# Nanobody substitutions against a Methylobacterium NADH:ubiquinone oxidoreductase

The target was an NADH:ubiquinone oxidoreductase from Methylobacterium, possibly a single domain of it. All structures and binding effects here are computed predictions, not experimental findings.

Target sequence: MRLPLIACLVLACTGAAAETAPAPPAVVACDNLVTLRRLMVQQPEGDTIPAEFGGCRAIPAEGVGDVEKRAMIGDAPYECRSLKDGPCLWVRP

Starting nanobody: EVQLVESGGGVVQPGGSLRLSCVASRILFRLISMAWYRQTPGNQRDWLATIFDSGKTKYADSVKGRFTVSRDNAKNTVYLQMNSLRPEDTALYYCRDNEYDYWGQGTLVTVSS

Numbering runs sequentially along each chain and follows no antibody scheme. The target's site comprised helical residues L33, V34, T35 and R38, strand residues E68, K69, S82, L83, G86, P87, C88 and W90, and loop residues D31, N32 and D85. Each round applied substitutions to the best design so far and was judged against it.

## Round 1: E to Q at position 99

On this prediction, E to Q at position 99 in CDR3 would weaken binding. Glutamine kept the backbone hydrogen bonds to target L33 and V34, but the salt bridge to target K69 became a neutral hydrogen bond and packing against K69 and W90 was lost. Other contacts shifted too, but the result suggested that K69 preferred a charged partner.

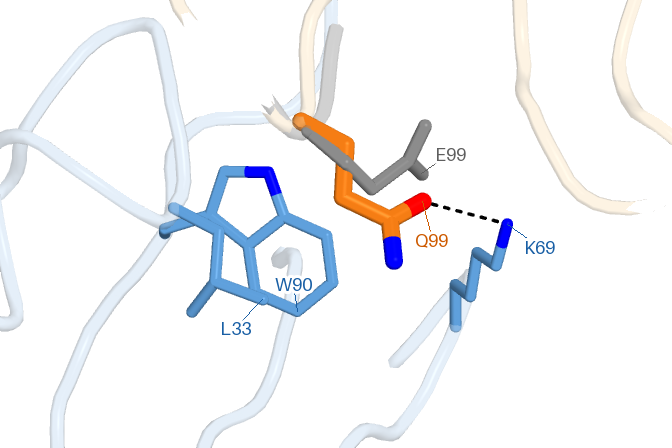
E to Q at position 99 beside target L33, K69 and W90, with the old side chain gray, the new one orange and target residues blue. Dashes in these pictures mark polar contacts in a single prediction; the discussion ignores those that don't recur across predictions.

## Round 2: R to K at position 96, N to D at position 98

The computed verdict on R to K at position 96 with N to D at position 98 was strongly detrimental. In CDR3, R96 had formed a salt bridge with target D31, and N98 a backbone hydrogen bond to target W90. The variant could not be placed reliably, and neither substitution could be singled out.

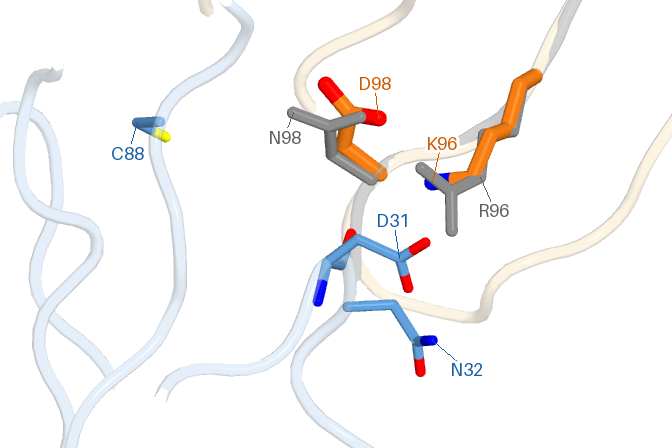
R to K at position 96 and N to D at position 98, overlaid on the earlier pose near target D31, N32 and C88.

## Round 3: K to R at position 58

The variant with K to R at position 58 was a stronger predicted binder and became the best design so far. This CDR2 lysine had hydrogen-bonded to the backbone of target L83 and G86. Arginine instead formed a salt bridge with target E68, plausibly helped by its broad charged tip. Binder N98 also gained a backbone hydrogen bond to target L33.

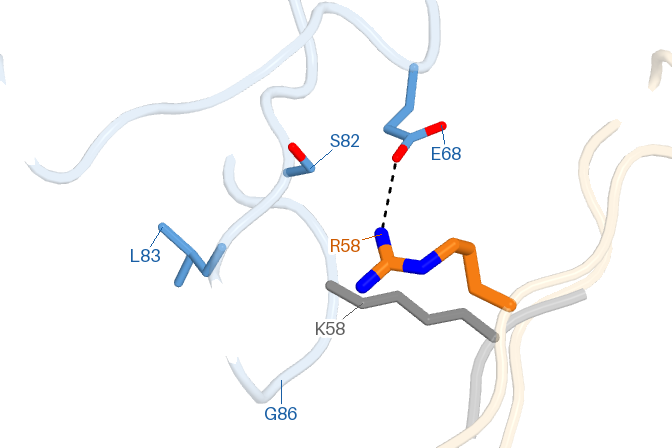
K to R at position 58 with target E68, S82, L83 and G86.

## Round 4: L to P at position 28, R to K at position 96

L to P at position 28 with R to K at position 96 was predicted to strengthen binding, and both were carried forward. Position 28 in CDR1 made no lasting target contact in either form. K96 exchanged arginine's contacts with target D31 for a hydrogen bond to target N32. Binder D101 also bonded to N32, and framework W47 gained contact with target D85. Credit could not be divided, but the D31 salt bridge appeared dispensable.

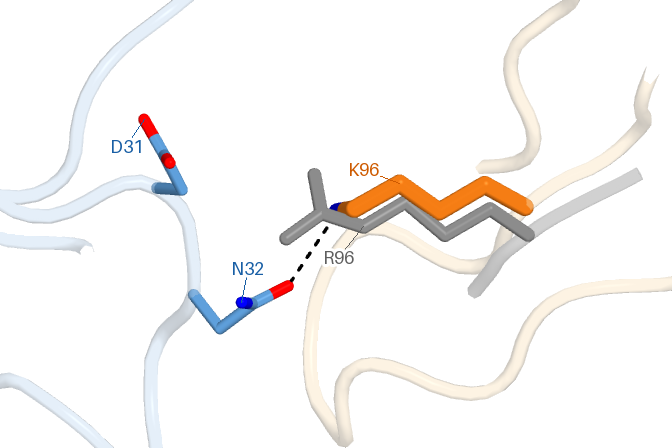
R to K at position 96 with target D31 and N32.

## Round 5: I to V at position 32, E to M at position 99

I to V at position 32 with E to M at position 99 was modelled as highly detrimental, with no dependable placement. Binder I32 in CDR1 had only grazed target K69, whereas E99 had formed a salt bridge with it. Losing that charge seemed the likelier cause.

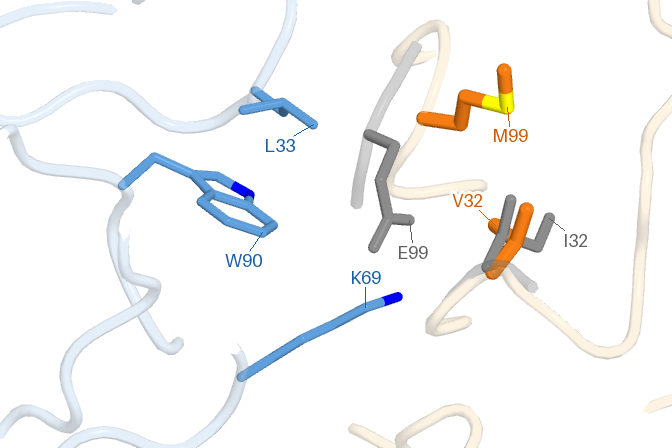
I to V at position 32 and E to M at position 99, overlaid on the earlier pose near target L33, K69 and W90.

## Round 6: D to H at position 97, E to V at position 99

The variant with D to H at position 97 and E to V at position 99 was a far weaker predicted binder, its position unresolved. Binder D97 had lightly contacted target N32. Valine could not reproduce E99's pairing with target K69, though the loss of either CDR3 acid might have contributed.

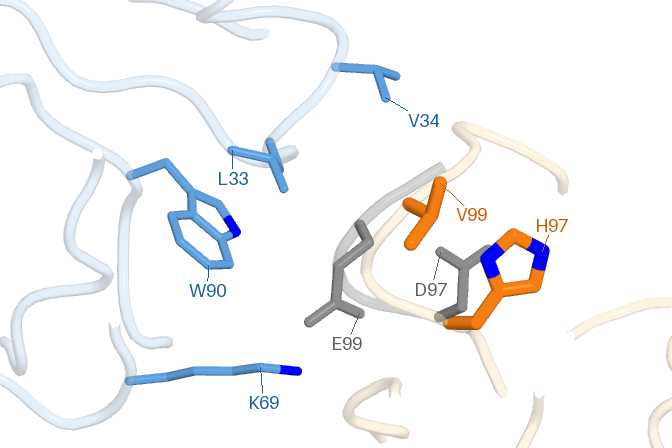
D to H at position 97 and E to V at position 99, overlaid on the earlier pose near target L33, V34, K69 and W90.

## Round 7: D to A at position 53, N to M at position 98, E to T at position 99

D to A at position 53, N to M at position 98 and E to T at position 99 were together predicted to weaken binding greatly. Binder D53 in CDR2 and E99 had both formed salt bridges with target K69, while N98 had bonded to target W90. Removing both acids could explain why no credible complex emerged.

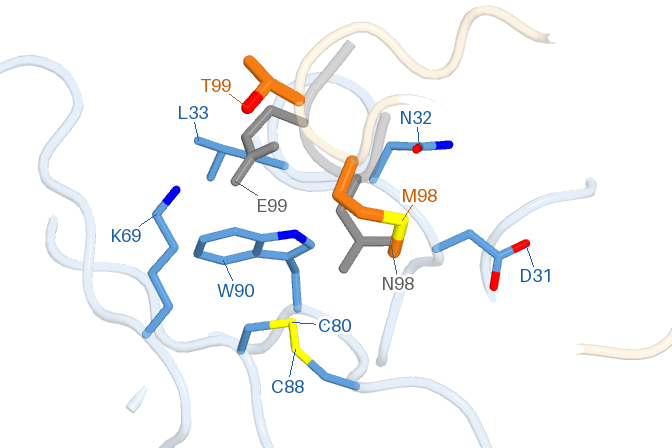
N to M at position 98 and E to T at position 99, overlaid on the earlier pose near target L33, K69 and W90.

## Round 8: E to M at position 99

The computed verdict on E to M at position 99 alone was severely detrimental, again without a reliable placement. This substitution was therefore enough to account for round 5. Methionine could offer nonpolar surface to target L33 and W90, but that apparently did not make up for the lost charge beside target K69.

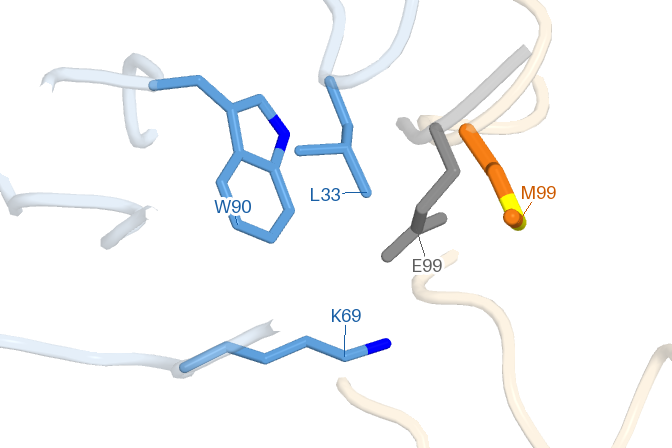
E to M at position 99, overlaid on the earlier pose near target L33, K69 and W90.

## Round 9: I to R at position 32

The variant with I to R at position 32 was a much weaker predicted binder. Both side chains only brushed target K69. Binder W47 lost contact with target D85, while R58 regained its salt bridge to target E68. These shifts hardly explained the drop, though a positive charge near K69 may have been unfavorable.

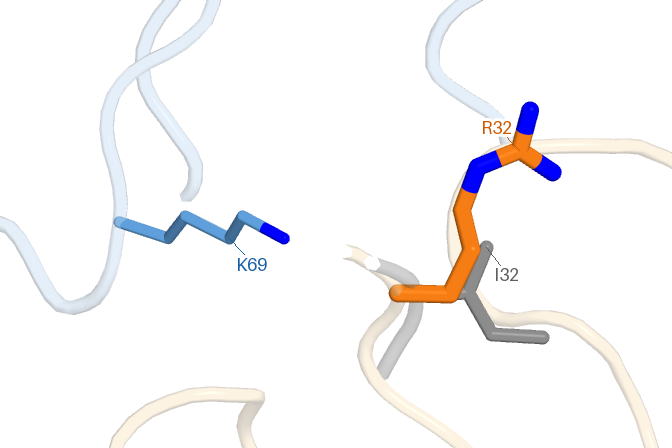
I to R at position 32 with target K69.

## Round 10: F to K at position 52

On this prediction, F to K at position 52 would make binding far weaker. The CDR2 ring had rested against target E68 and C88, and lysine left the complex ill-defined. A flat nonpolar surface probably suited this spot better than a flexible charged chain, despite the nearby acid.

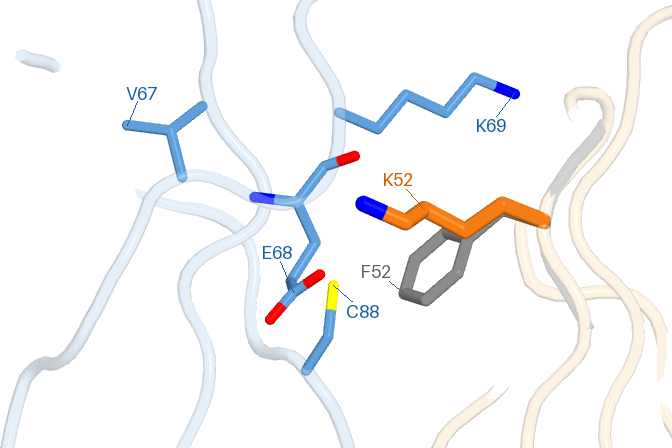
F to K at position 52, overlaid on the earlier pose near target V67, E68, K69 and C88.

## Round 11: N to D at position 98, D to H at position 101

N to D at position 98 with D to H at position 101 was modelled as strongly detrimental, with no trustworthy placement. Binder N98 had bonded to target W90, and D101 to target N32. As in round 2, D98 was introduced next to E99, so adjacent acids may have clashed, but a second substitution clouded both results.

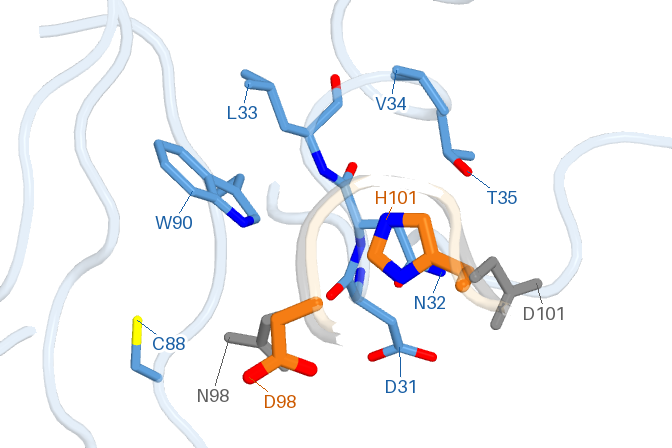
N to D at position 98 and D to H at position 101, overlaid on the earlier pose near target D31, N32, L33 and W90.

## Round 12: S to A at position 33, Y to S at position 100

The variant with S to A at position 33 and Y to S at position 100 was a far weaker predicted binder and could not be positioned with confidence. Binder S33 in CDR1 had lain just within reach of target K69, and Y100 in CDR3 had covered target V34. Losing either the serine hydroxyl or the ring's nonpolar contact could have mattered.

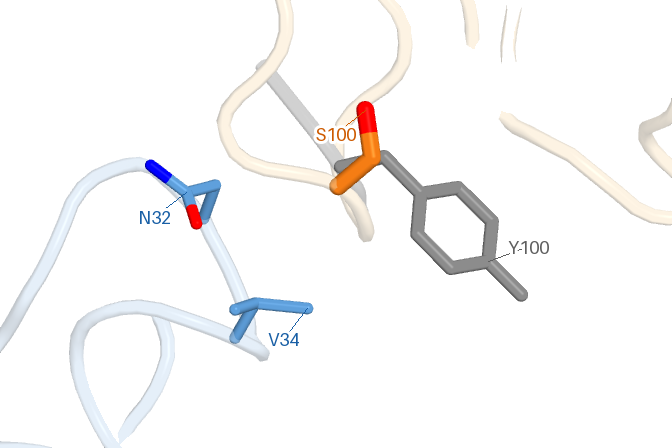
Y to S at position 100 with target N32 and V34.

## Round 13: I to V at position 32

I to V at position 32 was predicted to leave binding about the same and was not kept. Valine grazed target K69 just as isoleucine had, suggesting that the extra carbon contributed little.

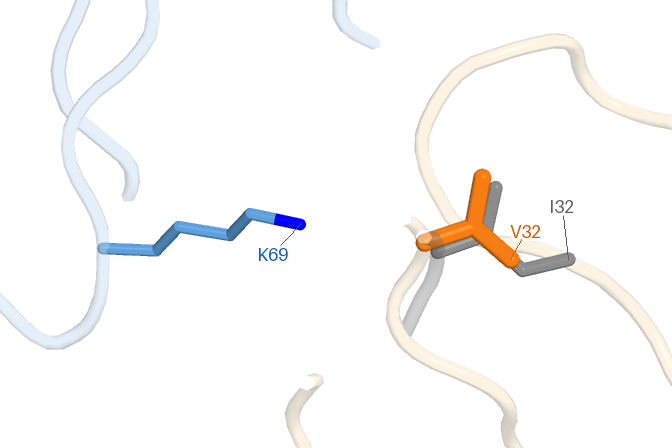
I to V at position 32 with target K69.

## Round 14: I to V at position 32, N to D at position 98, E to M at position 99

The computed verdict on I to V at position 32, N to D at position 98 and E to M at position 99 was beneficial, and all three were carried forward. D98 took over the salt bridge to target K69 and the backbone hydrogen bond to target L33, and lay against W90 while still bonding to it. M99 kept only the backbone bond to target V34. Binder S33 gained a hydrogen bond to K69, while D101 lost its hold on target N32.

This variant differed from round 5 only by D98, which therefore rescued that combination. The inference was that CDR3 needed an acid facing K69, and either position could supply it.

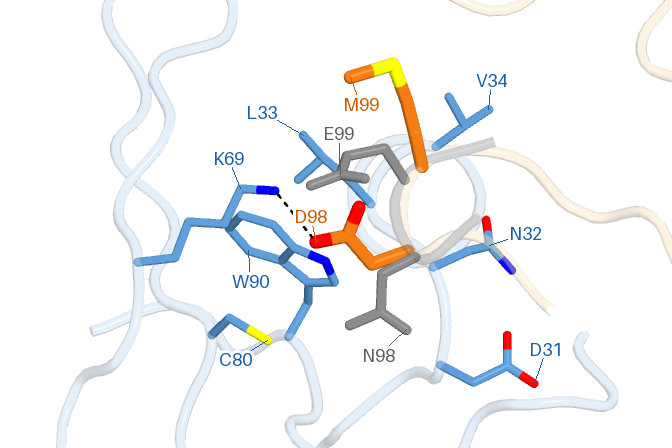
N to D at position 98 and E to M at position 99 with target L33, V34, K69 and W90.

## Round 15: D to F at position 101

The variant with D to F at position 101 was a much weaker predicted binder, with no settled placement. The CDR3 aspartate had only skimmed target N32, T35 and R38, so its contacts explained little. A bulky ring may have suited this polar edge poorly.

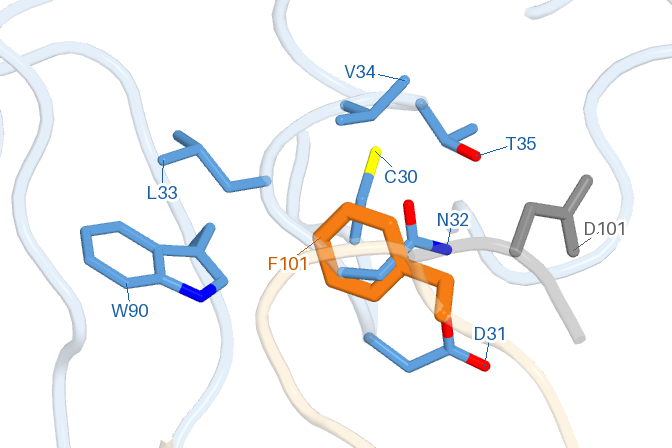
D to F at position 101, overlaid on the earlier pose near target N32, V34 and T35.

## Round 16: L to D at position 31, R to K at position 58, Y to D at position 100

L to D at position 31, R to K at position 58 and Y to D at position 100 were together predicted to weaken binding sharply. Binder position 31 in CDR1 kept its backbone bond to target K69, and K58 matched the bonds R58 had been making to the backbone of target L83 and G86. D100 only brushed target N32 and V34, and a new salt bridge from binder D101 to target R38 did not compensate. Lost packing on V34 was one plausible cause, alongside the reversal of round 3.

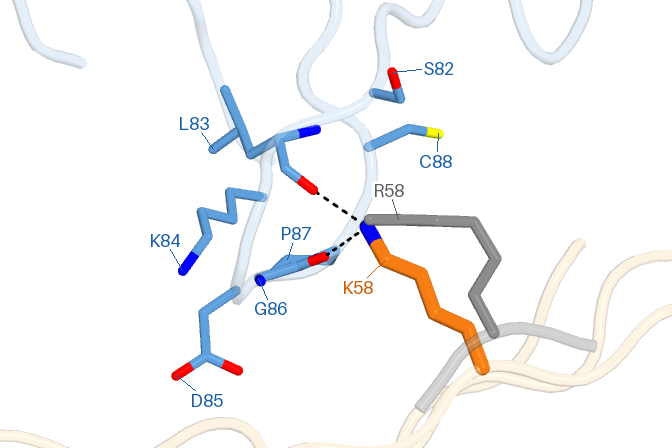
R to K at position 58 with target L83, D85, G86 and P87.

## Round 17: D to E at position 97

D to E at position 97 was modelled as highly detrimental and left the placement uncertain. Binder D97 had made only marginal contact with target D31, which did not explain the result. The shorter acid may have helped shape CDR3.

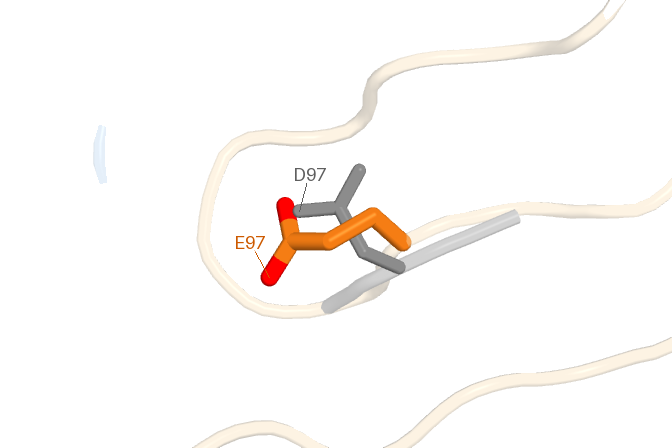
D to E at position 97, overlaid on the earlier pose, with no target residue close enough to be drawn.

## Round 18: Y to L at position 59, Y to N at position 100

The variant with Y to L at position 59 and Y to N at position 100 was a far weaker predicted binder, lacking a convincing placement. Binder Y59 in CDR2 had just reached target D85, and Y100 had covered target V34. Every small polar replacement of Y100 accompanied a large loss, though none was tested alone.

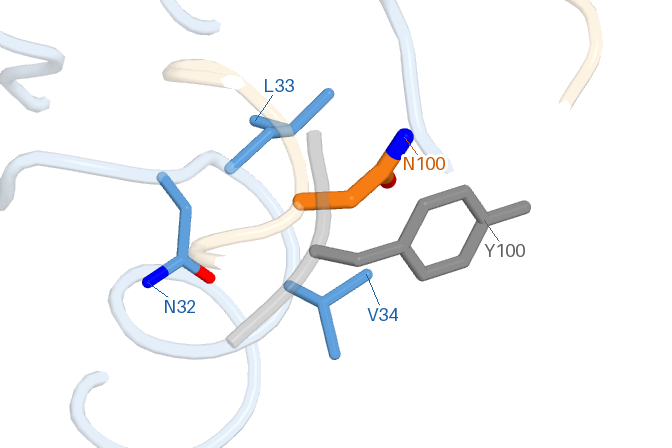
Y to N at position 100, overlaid on the earlier pose near target N32, L33 and V34.

## The final design

The round 14 design was the best overall, with a confidently modelled interface and far better predicted binding than the start. It carried P28, V32, R58, K96, D98 and M99.

Final sequence: EVQLVESGGGVVQPGGSLRLSCVASRIPFRLVSMAWYRQTPGNQRDWLATIFDSGKTRYADSVKGRFTVSRDNAKNTVYLQMNSLRPEDTALYYCKDDMYDYWGQGTLVTVSS

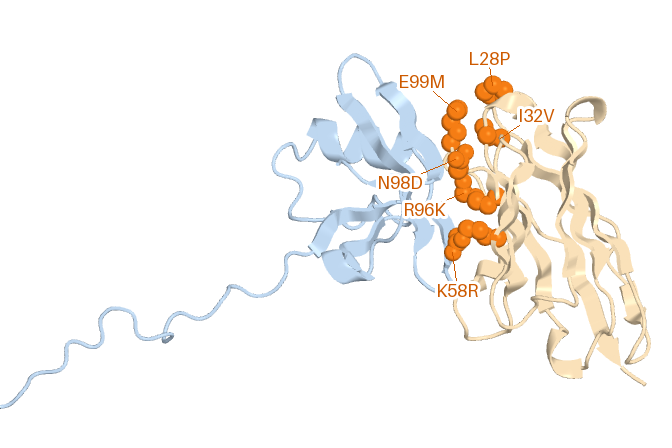
The final complex, with the target pale blue, the binder pale orange and side chains that differ from the start as orange spheres.

## What this target wants from a binder

The predictions favored an acidic, hydrogen-bonding surround for target K69, supplied by binder D53, S33, the backbone of L31 and one CDR3 acid. That acid did best as D98 alongside M99, where the loop's backbone also paired with target L33 and V34 and D98 lay against W90.

They also favored aromatic side chains at binder position 52, against target E68 and C88, and probably at 100, against V34. Framework W47 covered target D85 to P87 throughout the later best designs, but was never varied. Binder K56 paired with target E68, and arginine was preferred at 58, where it could reach either E68 or the backbone of L83 and G86.

The predictions argued against leaving both binder positions 98 and 99 uncharged and, less certainly, against making both acidic. They also disfavored arginine at 32, lysine at 52 and small polar residues at 100. The aspartates at 97 and 101 were best left alone, despite their light contact with the target.